The target was a putative pre-16S rRNA nuclease from Candidatus Vogelbacteria, and the sequence modelled may be only one domain of it. Enzymes of this family are thought to help mature bacterial ribosomal RNA.

Target sequence: MRLLGIDYGARRVGLALSDPAGIIAVPHSVLDNDRYLLTKVLKLCDAEEVEQVVLGESLSFAGRPNPIMAKITKFKEGLEGRGLKVWLEPEYLTTSEANRETGEDNFSDARSAALILRSYLEKHHA

The binder was a nanobody of 122 residues, numbered here sequentially along the chain.

Starting nanobody: QVQLQESGGGLVQAGGSLRLSCAVSGSIFSIFTMGWYRQAPGKQREFVASIFRSGFTLYRDSVKGRFTISRDNAKNTVYLQMNSLKPEDTAVYYCNADVTLSDDDYPLDEYWGQGTQVTVSS

The two are predicted to dock like this:
């Protein structure tokens, strides 16, 4: 069964897909983080028969509240409300956030999603 | 003015079966992802099953293997076959229609039925 990896950013969202056996994570695409995000993610899940999503968890430095986590939680609830199983994978904010701010490489978010997905798959070795 | 009307609820003994129907009035049934949700007294509404435009289905783990969602686009109707019913399945069941799988970039629309009561006695 394919899994979907998601790197959730404030402006853009990176997507990655696994192979059907859940062994390899491949960058897929980048979406705008707008009101159509959930619809577009669900269309991809329909097209690829995805039941499980690995969503990057933004950990705050120094224990401060992180506003993006509220949006991540709401997005997770939206996916779960449609029957998807959503797993949180810890991600420390580093290179991916910096690349979004510069706009240098808009496919970098998809590569970050693949790293998140690969981290999950390695921990849950098939 | 998309409207959803559920039917088929009722009282049934544990281990029994019911078939819920949801008739959808409106112009384009085939663009909807259809779903069933339920709400027991004092609990939050929870997902039960969904069927996408393609026929791809998702189920809540606790009903998987016992419930089957299906759709008949010619009749603008979605069904939920509920087998091996348990007292824990007692709830008001709601039909949901969602255009999130539309190919258009139009605003999202979501529609709900009024619900049908399912009561499973021990």
């Amino acid at each position: 069964m394919r899994l979907l990896g998601i790197d959730y950013g404030a402006r853009r969202v990176g997507l990655a897909l696994s192979d059907p056996a859940g062994i390899i994570a491949v960058p897929h695409s980048v979406l705008d983080n707008d009101r159509y995000l959930l619809t577009k993610v669900l269309k991809l899940c329909d097209a690829e028969e995805v039941e499980q999503v690995v969503l990057g968890e933004s950990l705050s430095f120094a224990g401060r509240p992180n506003p993006i986590m509220a949006k991540i939680t709401k997005f997770k609830e939206g996916l779960e409300g449609r029957g998807l199983k959503v797993w949180l994978e810890p991600e420390y904010l580093t290179t991916s956030e910096a690349n979004r701010e510069t706009g240098e490489d808009n496919f970098s978010d998809a590569r970050s999603a693949a790293l998140i997905l690969r981290s999950y798959l390695e921990k849950h070795h098939a | 003015q998309v409207q959803l009307q559920e039917s088929g609820g009722g009282l049934v003994q544990a281990g029994g079966s019911l078939r819920l129907s949801c008739a959808v009035s409106g112009s384009i049934f085939s663009i909807f992802t259809m779903g069933w949700y339920r709400q027991a007294p004092g609990k939050q509404r929870e997902f039960v099953a969904s069927i996408f435009r393609s026929g791809f289905t998702l189920y809540r783990d606790s009903v998987k293997g016992r419930f089957t969602i299906s759709r008949d686009n010619a009749k603008n109707t979605v069904y939920l076959q509920m087998n091996s019913l348990k007292p824990e399945d007692t709830a008001v069941y709601y039909c949901n229609a969602d255009v999130t799988l539309s190919d258009d970039d139009y605003p999202l629309d979501e529609y709900w039925g009024q619900g049908t009561q399912v009561t499973v006695s021990s």

The site on the target combined helical residues (Y36, T39, K40, L42, K43, C45, D46, E80, G81 and R82) with K85 in a strand and the loop residues R35, E49, V50, E51, G83 and L84. It was therefore a mixed surface: basic side chains at R35, K40, K43, R82 and K85, acidic ones at D46, E49 and E51, and greasy patches around L42, V50 and L84.

In the starting model, CDR2 of the nanobody covered much of this surface. F52 lay against L42 and D46, S54 hydrogen-bonded to D46, F56 covered E49, V50 and E51, and L58 sat on E51, G83 and L84. In CDR3, D98 and E110 formed salt bridges with R82, while L108 contacted R35, Y36 and T39. Framework residues contributed as well: Y37 hydrogen-bonded to the backbone of G81, F47 packed on R82 and G83, D61 paired with K85, and K64 paired with E51.

Nothing was tested in the laboratory; the structures were modelled, and each effect was judged from a structure prediction model's own scoring of the interface. Each design was compared with the best one so far, called the reference.

## Design 1: S54L and L58Y

Both mutations fell in CDR2 of the starting nanobody. S54 hydrogen-bonded to D46 of the target, and L58 packed on E51, G83 and L84. The pair replaced a small polar residue with a greasy one, and a greasy residue with a larger aromatic carrying a hydroxyl.

Predicted affinity decreased sharply, and the starting design remained the reference. The model settled on no reliable placement, so new contacts could not be read. Leucine cannot make the side-chain hydrogen bond that S54 made to D46, which may have contributed, but the two effects were not separated.

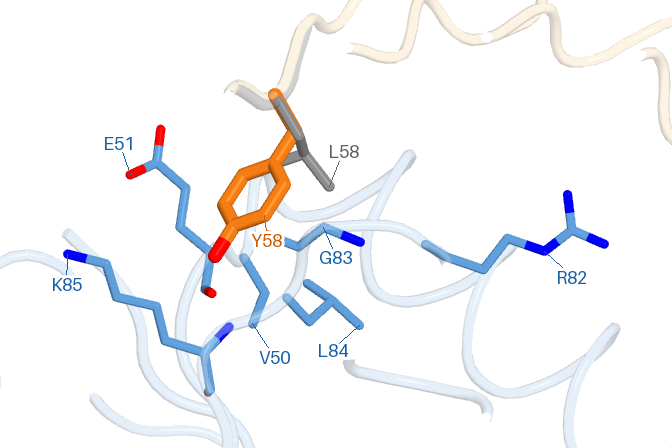
L58Y near V50, E51, R82, G83, L84 and K85 of the target, with the old side chain in gray, the new one in orange and the target in blue; the variant is laid onto the earlier design's pose. The close-ups each come from a single predicted structure, whose polar contacts are dashed; the description keeps to bonds found in a majority of the models.

## Design 2: F52W and L101P

F52, in CDR2, packed on L42 and D46. L101, in CDR3, made only slight contact with T39. The first mutation enlarged an aromatic side chain already in the interface; the second placed a proline in the CDR3 loop.

With both changes, predicted affinity increased, and this design became the reference. W52 reached L42, C45, D46, R82 and L84, while P101 made no steady contact. F32 of CDR1 now packed on L42, K43 and D46, although L108 no longer touched Y36. The wider aromatic surface of tryptophan plausibly helped, but L101P was not tested apart from it.

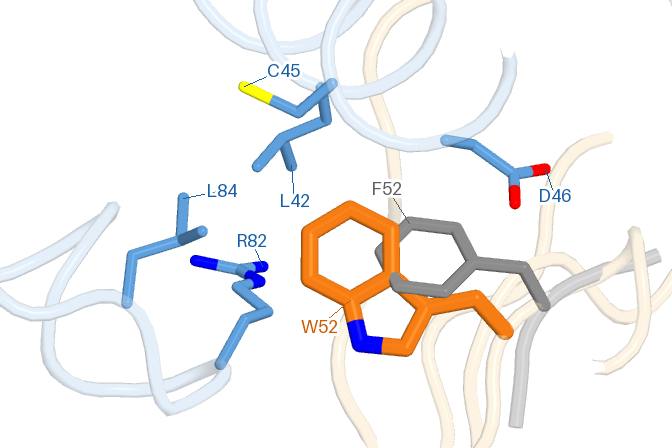
F52W beside L42, C45, D46, R82 and L84 of the target.

## Design 3: W52R and P107D

The reference now carried W52, which spanned L42, C45, D46, R82 and L84. P107, in CDR3, packed on R35 and Y36. Arginine put a positive charge at the first position, and aspartate a negative one at the second.

Predicted affinity fell steeply, leaving the reference unchanged. R52 kept only its contact with D46. D107 did form a salt bridge with R35, and Y106 gained packing on T39, K40 and K43, but hydrogen bonds from S50, S54 and D104 were lost. A likely reason is that arginine, though able to sit near acidic D46, could not replace the broad greasy surface of tryptophan.

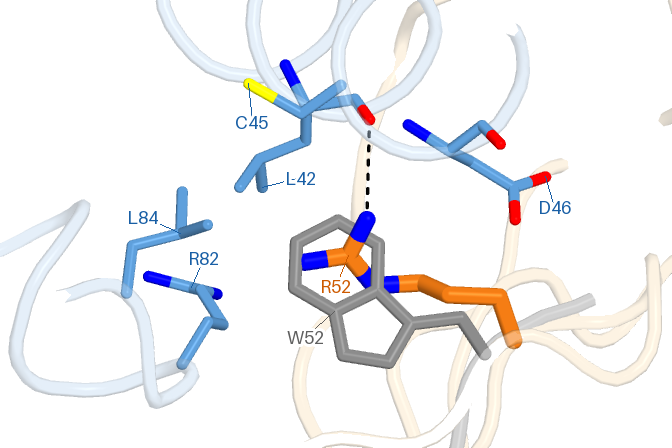
W52R beside L42, C45, D46, R82 and L84 of the target.

## Design 4: W52F and S54T

This design returned position 52 to phenylalanine and added a methyl group at position 54. In the reference, W52 covered its five target residues, and S54 bonded to D46 through both its side chain and its backbone.

The result was a large decrease in predicted affinity, and the reference stood. No trustworthy pose emerged, so the contacts do not explain the loss. Threonine keeps the hydroxyl of serine but is bulkier, which may have been poorly tolerated here; this design alone could not show which mutation mattered.

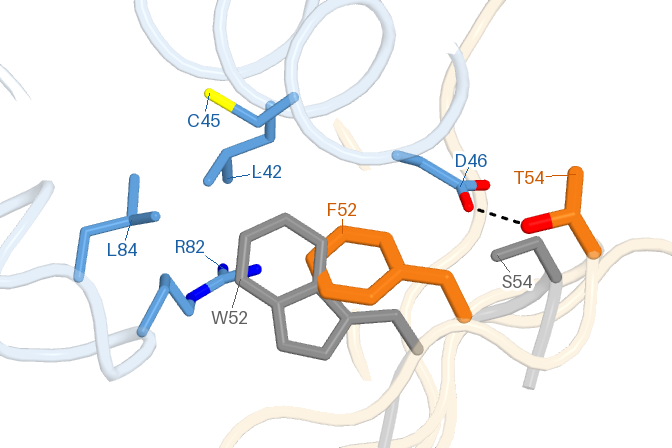
W52F and S54T beside L42, C45, D46, R82 and L84 of the target.

## Design 5: D105Y and L108N

Both mutations lay in CDR3. D105 packed on K40 and formed a salt bridge with K43, while L108 packed on T39 and hydrogen-bonded to it through its backbone.

Predicted affinity decreased, so the reference was kept. Y105 still lay against K40 and K43, and N108 retained the backbone hydrogen bond but lost the side-chain packing. Tyrosine carries no negative charge to pair with K43, a probable part of the cost, though the mutation at L108 may have shared in it.

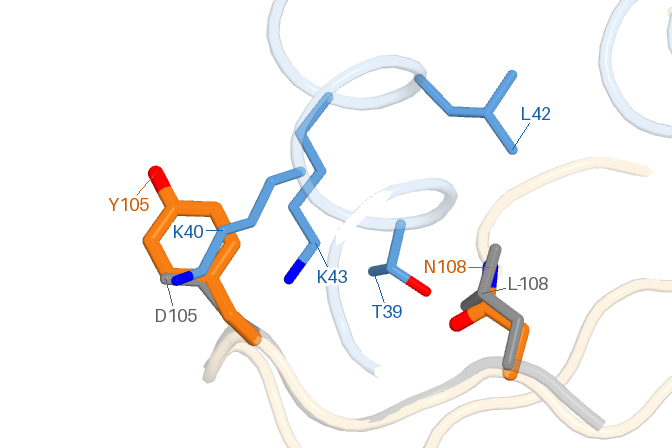
D105Y and L108N beside T39, K40, L42 and K43 of the target.

## Design 6: F32H and F56V

Here two aromatic residues were replaced. F32, in CDR1, packed on L42, K43 and D46; F56, in CDR2, packed on E49, V50 and E51.

The pair brought a severe decrease in predicted affinity and was not carried forward. H32 held all three contacts and added a hydrogen bond to D46, whereas V56 touched only E49. The smaller side chain of valine probably covered too little of the target, although the polar histidine was not ruled out as a cause.

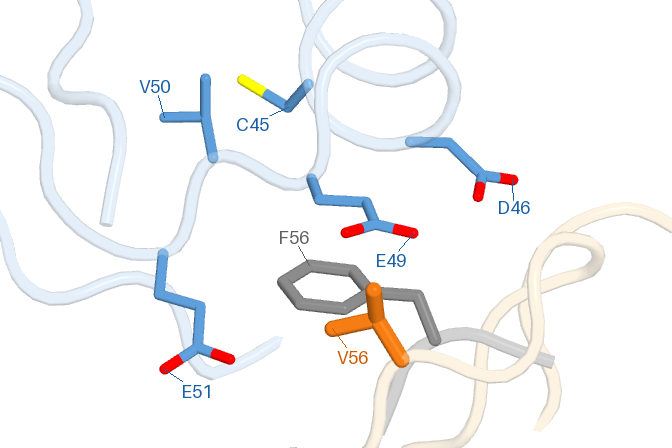
F56V beside C45, D46, E49, V50 and E51 of the target.

## Design 7: F32I and S50T

F32 was changed again, this time to a branched greasy residue. S50, in CDR2, hydrogen-bonded to the backbone of R82 and was changed to threonine.

Predicted affinity was essentially unchanged, and the reference was retained. I32 packed only on K43, but T50 kept the hydrogen bond and added packing on R82, and L108 gained contact with L38. Both replacements preserved the general character of the original side chain, which may be why the pair was tolerated.

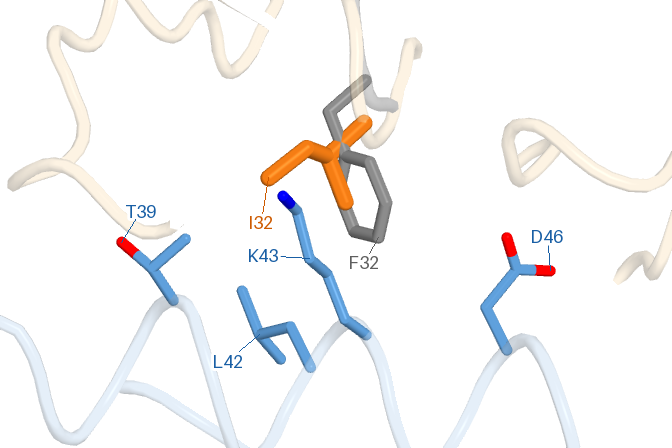
F32I beside T39, L42, K43 and D46 of the target.

## Design 8: D98L and D104N

Two acidic CDR3 residues became neutral. D98 formed a salt bridge with R82, and D104 made a backbone hydrogen bond to K43.

Predicted affinity dropped heavily, and the reference held. L98 made little contact with R82, and N104 had no lasting contact. Y37 gained a hydrogen bond to R82, and the backbones of P101 and S102 gained bonds to K43, but F32 lost all its packing. Leucine has no charge to pair with R82, a likely source of the loss, though D104N was not isolated.

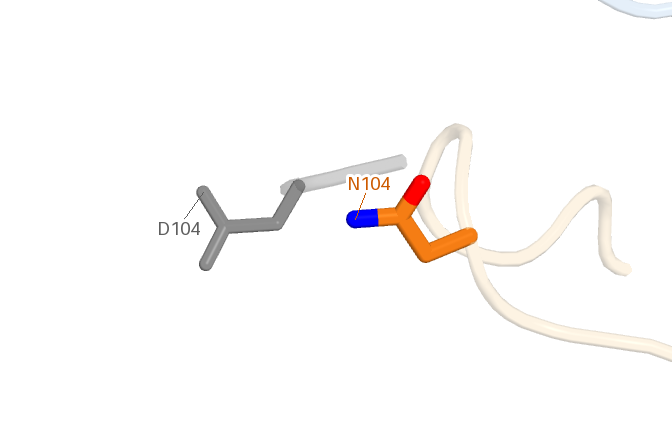
D104N in the new pose with the old binder laid onto it; no target residue is close enough to be drawn.

## Design 9: T33I and P107E

T33, in CDR1, made only marginal contact with R82, while P107 packed on R35 and Y36. The mutations introduced a greasier residue at the first position and an acid at the second.

This time predicted affinity increased, and the design became the new reference, carrying I33 and E107 alongside W52 and P101. I33 packed on R82, E107 formed a salt bridge with R35, and Y106 packed on T39, K40 and K43; D104 lost its backbone hydrogen bond to K43. Opposite charges at E107 and R35 offer a reasonable explanation, but the share due to T33I is unknown.

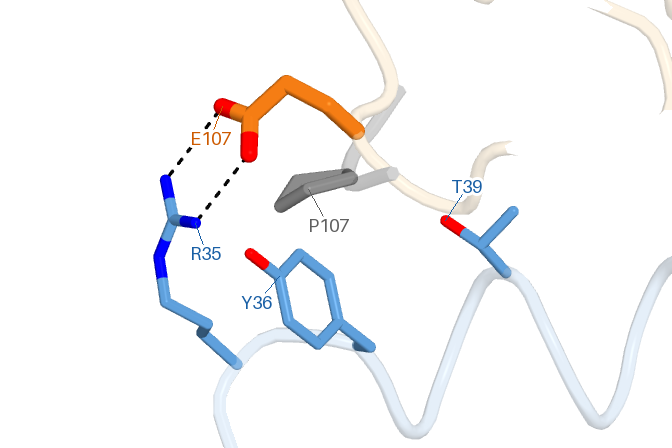
P107E beside R35, Y36 and T39 of the target.

## Design 10: W52E and R53H

Position 52 was tested again, now with an acid. W52 still covered L42, C45, D46, R82 and L84, and neighbouring R53 made slight contact with D46.

Predicted affinity decreased, and the reference was unchanged. The nanobody adopted a different pose, in which E52 packed on K40 and H53 found no steady partner. Glutamate lacks the aromatic surface of tryptophan and would sit poorly near D46, which may have disfavoured the original arrangement.

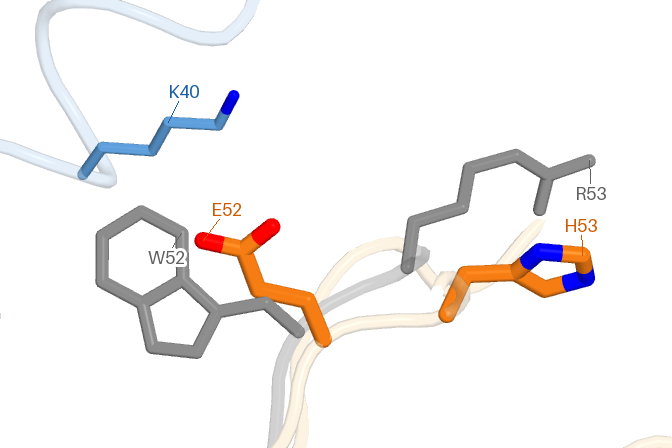
W52E and R53H in the new pose near K40 of the target, with the old binder laid onto it.

## Design 11: D98W and T100D

D98 held its salt bridge with R82, while T100 had no steady contact. One mutation removed an acid from CDR3 and the other added one nearby.

The combination decreased predicted affinity and was set aside. W98 packed on R82, and D100 and D105 both formed salt bridges with K43. However, D103 lost its backbone hydrogen bond to K43, and Y106 lost its packing on T39 and K43. The new charge pairs evidently did not compensate in the prediction, perhaps because W98 could no longer offer R82 a negative charge.

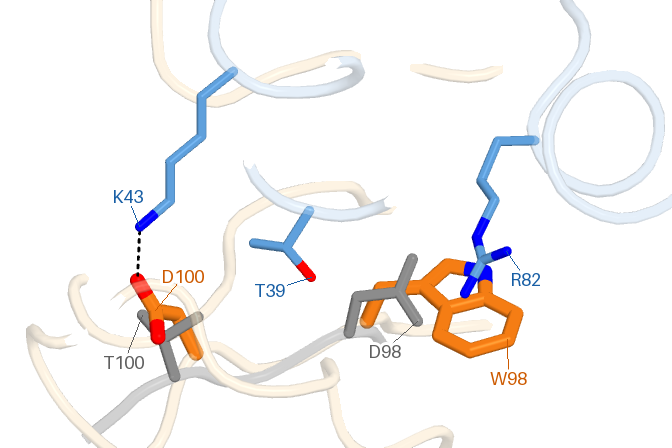
D98W and T100D beside T39, K43 and R82 of the target.

## Design 12: S50W and F56R

Both mutations put large side chains into CDR2. S50 hydrogen-bonded to the backbone of R82, and F56 packed on E49, V50 and E51.

A marked decrease in predicted affinity followed, and the reference remained in place. The model gave no dependable pose, so the contacts offer no explanation. Tryptophan is far larger than serine and may not have fitted at position 50, but the effect of F56R could not be separated.

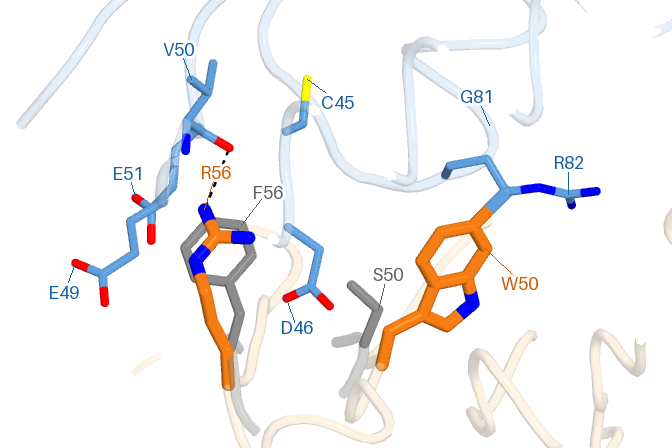
S50W and F56R near C45, D46, E49, V50, E51, G81 and R82 of the target.

## Design 13: W52F and E107L

This design restored phenylalanine at position 52, where W52 covered five target residues, and replaced E107, the partner of R35, with leucine.

Predicted affinity showed no clear change, so the reference was kept. F52 packed on L42 and D46, L107 packed on Y36, and I33 gained contact with L42, while S54 lost its backbone hydrogen bond to D46. The greasy contacts that remained may have offset the lost salt bridge.

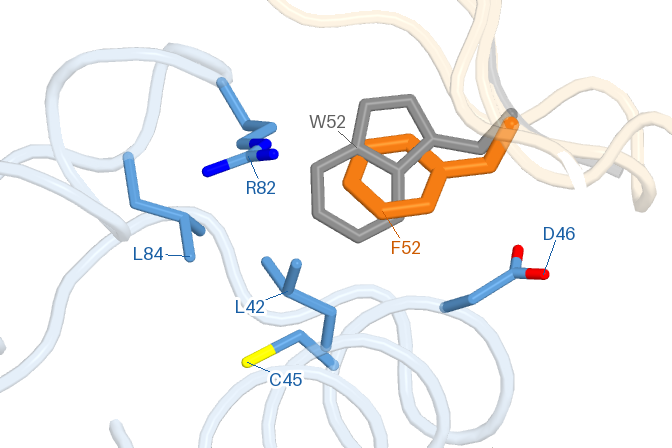
W52F beside L42, C45, D46, R82 and L84 of the target.

## Design 14: L58S and D98W

L58 packed on E51, G83 and L84, and D98 formed its salt bridge with R82. Serine shortened the first side chain, and tryptophan replaced the acid at the second.

Predicted affinity decreased, and the reference stayed. S58 contacted only G83, including a hydrogen bond to its backbone, while W98 packed on L38, L42 and R82. W52 and D105 each gained a hydrogen bond, but W52 lost C45, and F56 lost E49 and V50. Small, polar serine probably could not replace the greasy cover of leucine, though D98W may also have contributed.

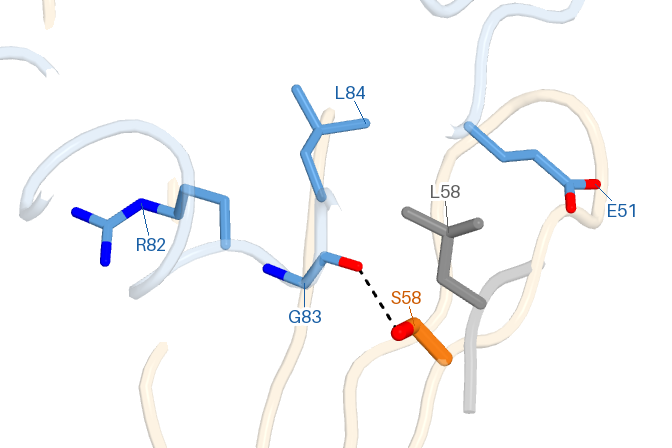
L58S beside E51, R82, G83 and L84 of the target.

## Design 15: F32L and F56K

The last design revisited F32, which packed on L42, K43 and D46, and F56, which packed on E49, V50 and E51.

Predicted affinity stayed about level, and the reference was not replaced. L32 packed only on K43. K56 packed on E49 and hydrogen-bonded to the backbone of V50, while I33 gained L42 and D105 gained a backbone hydrogen bond to K43. The positive charge of lysine suits the acidic surroundings of E49 and E51, which may have compensated for the lost aromatic ring.

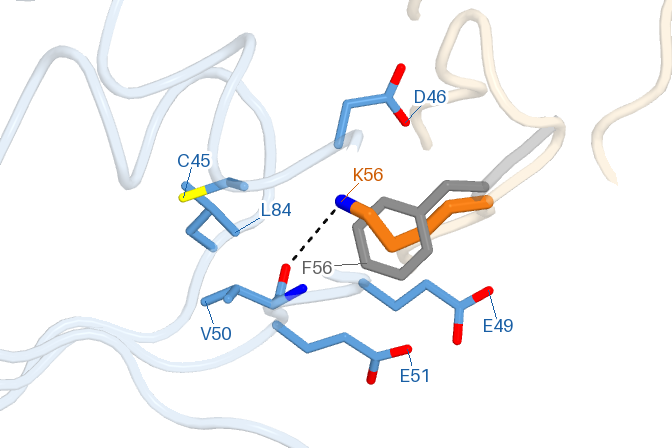
F56K beside C45, D46, E49, V50, E51 and L84 of the target.

## The final design and what the target favors

The best design was the one reached with T33I and P107E. It differed from the start by T33I, F52W, L101P and P107E, and its predicted affinity was far higher.

Final nanobody: QVQLQESGGGLVQAGGSLRLSCAVSGSIFSIFIMGWYRQAPGKQREFVASIWRSGFTLYRDSVKGRFTISRDNAKNTVYLQMNSLKPEDTAVYYCNADVTPSDDDYELDEYWGQGTQVTVSS

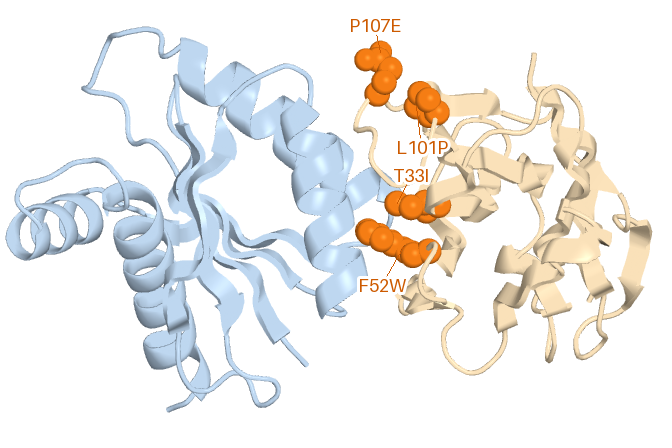
The whole final complex, with the target in pale blue, the nanobody in pale orange and the side chains that differ from the start as orange spheres.

The predictions favor a binder that lays a greasy, aromatic CDR2 over L42, D46 and L84 and brings acidic CDR3 residues to the basic side chains. Position 52 calls for an aromatic residue: tryptophan was present in the best design and phenylalanine was tolerated in one pairing, whereas both designs with a charged residue there lost predicted affinity. Serine is the safest choice at position 54, since both designs that changed it fared much worse, and position 50 accepted threonine but not, in the one pairing tried, tryptophan. Leucine is favored at position 58.

Position 32 tolerated isoleucine and leucine, so a greasy side chain appears sufficient. Position 56 tolerated lysine in one pairing, while valine and arginine appeared only in designs that lost heavily. In CDR3, an acid at position 98 is best kept for R82, as all three designs without it declined, and D105 is best kept near K43. Glutamate at position 107 can pair with R35, but leucine there was also tolerated.

What to avoid is charge at position 52, loss of the acid at position 98, and the assumption that a new salt bridge will repay lost packing. Most mutations were tested in pairs, so these preferences remain provisional.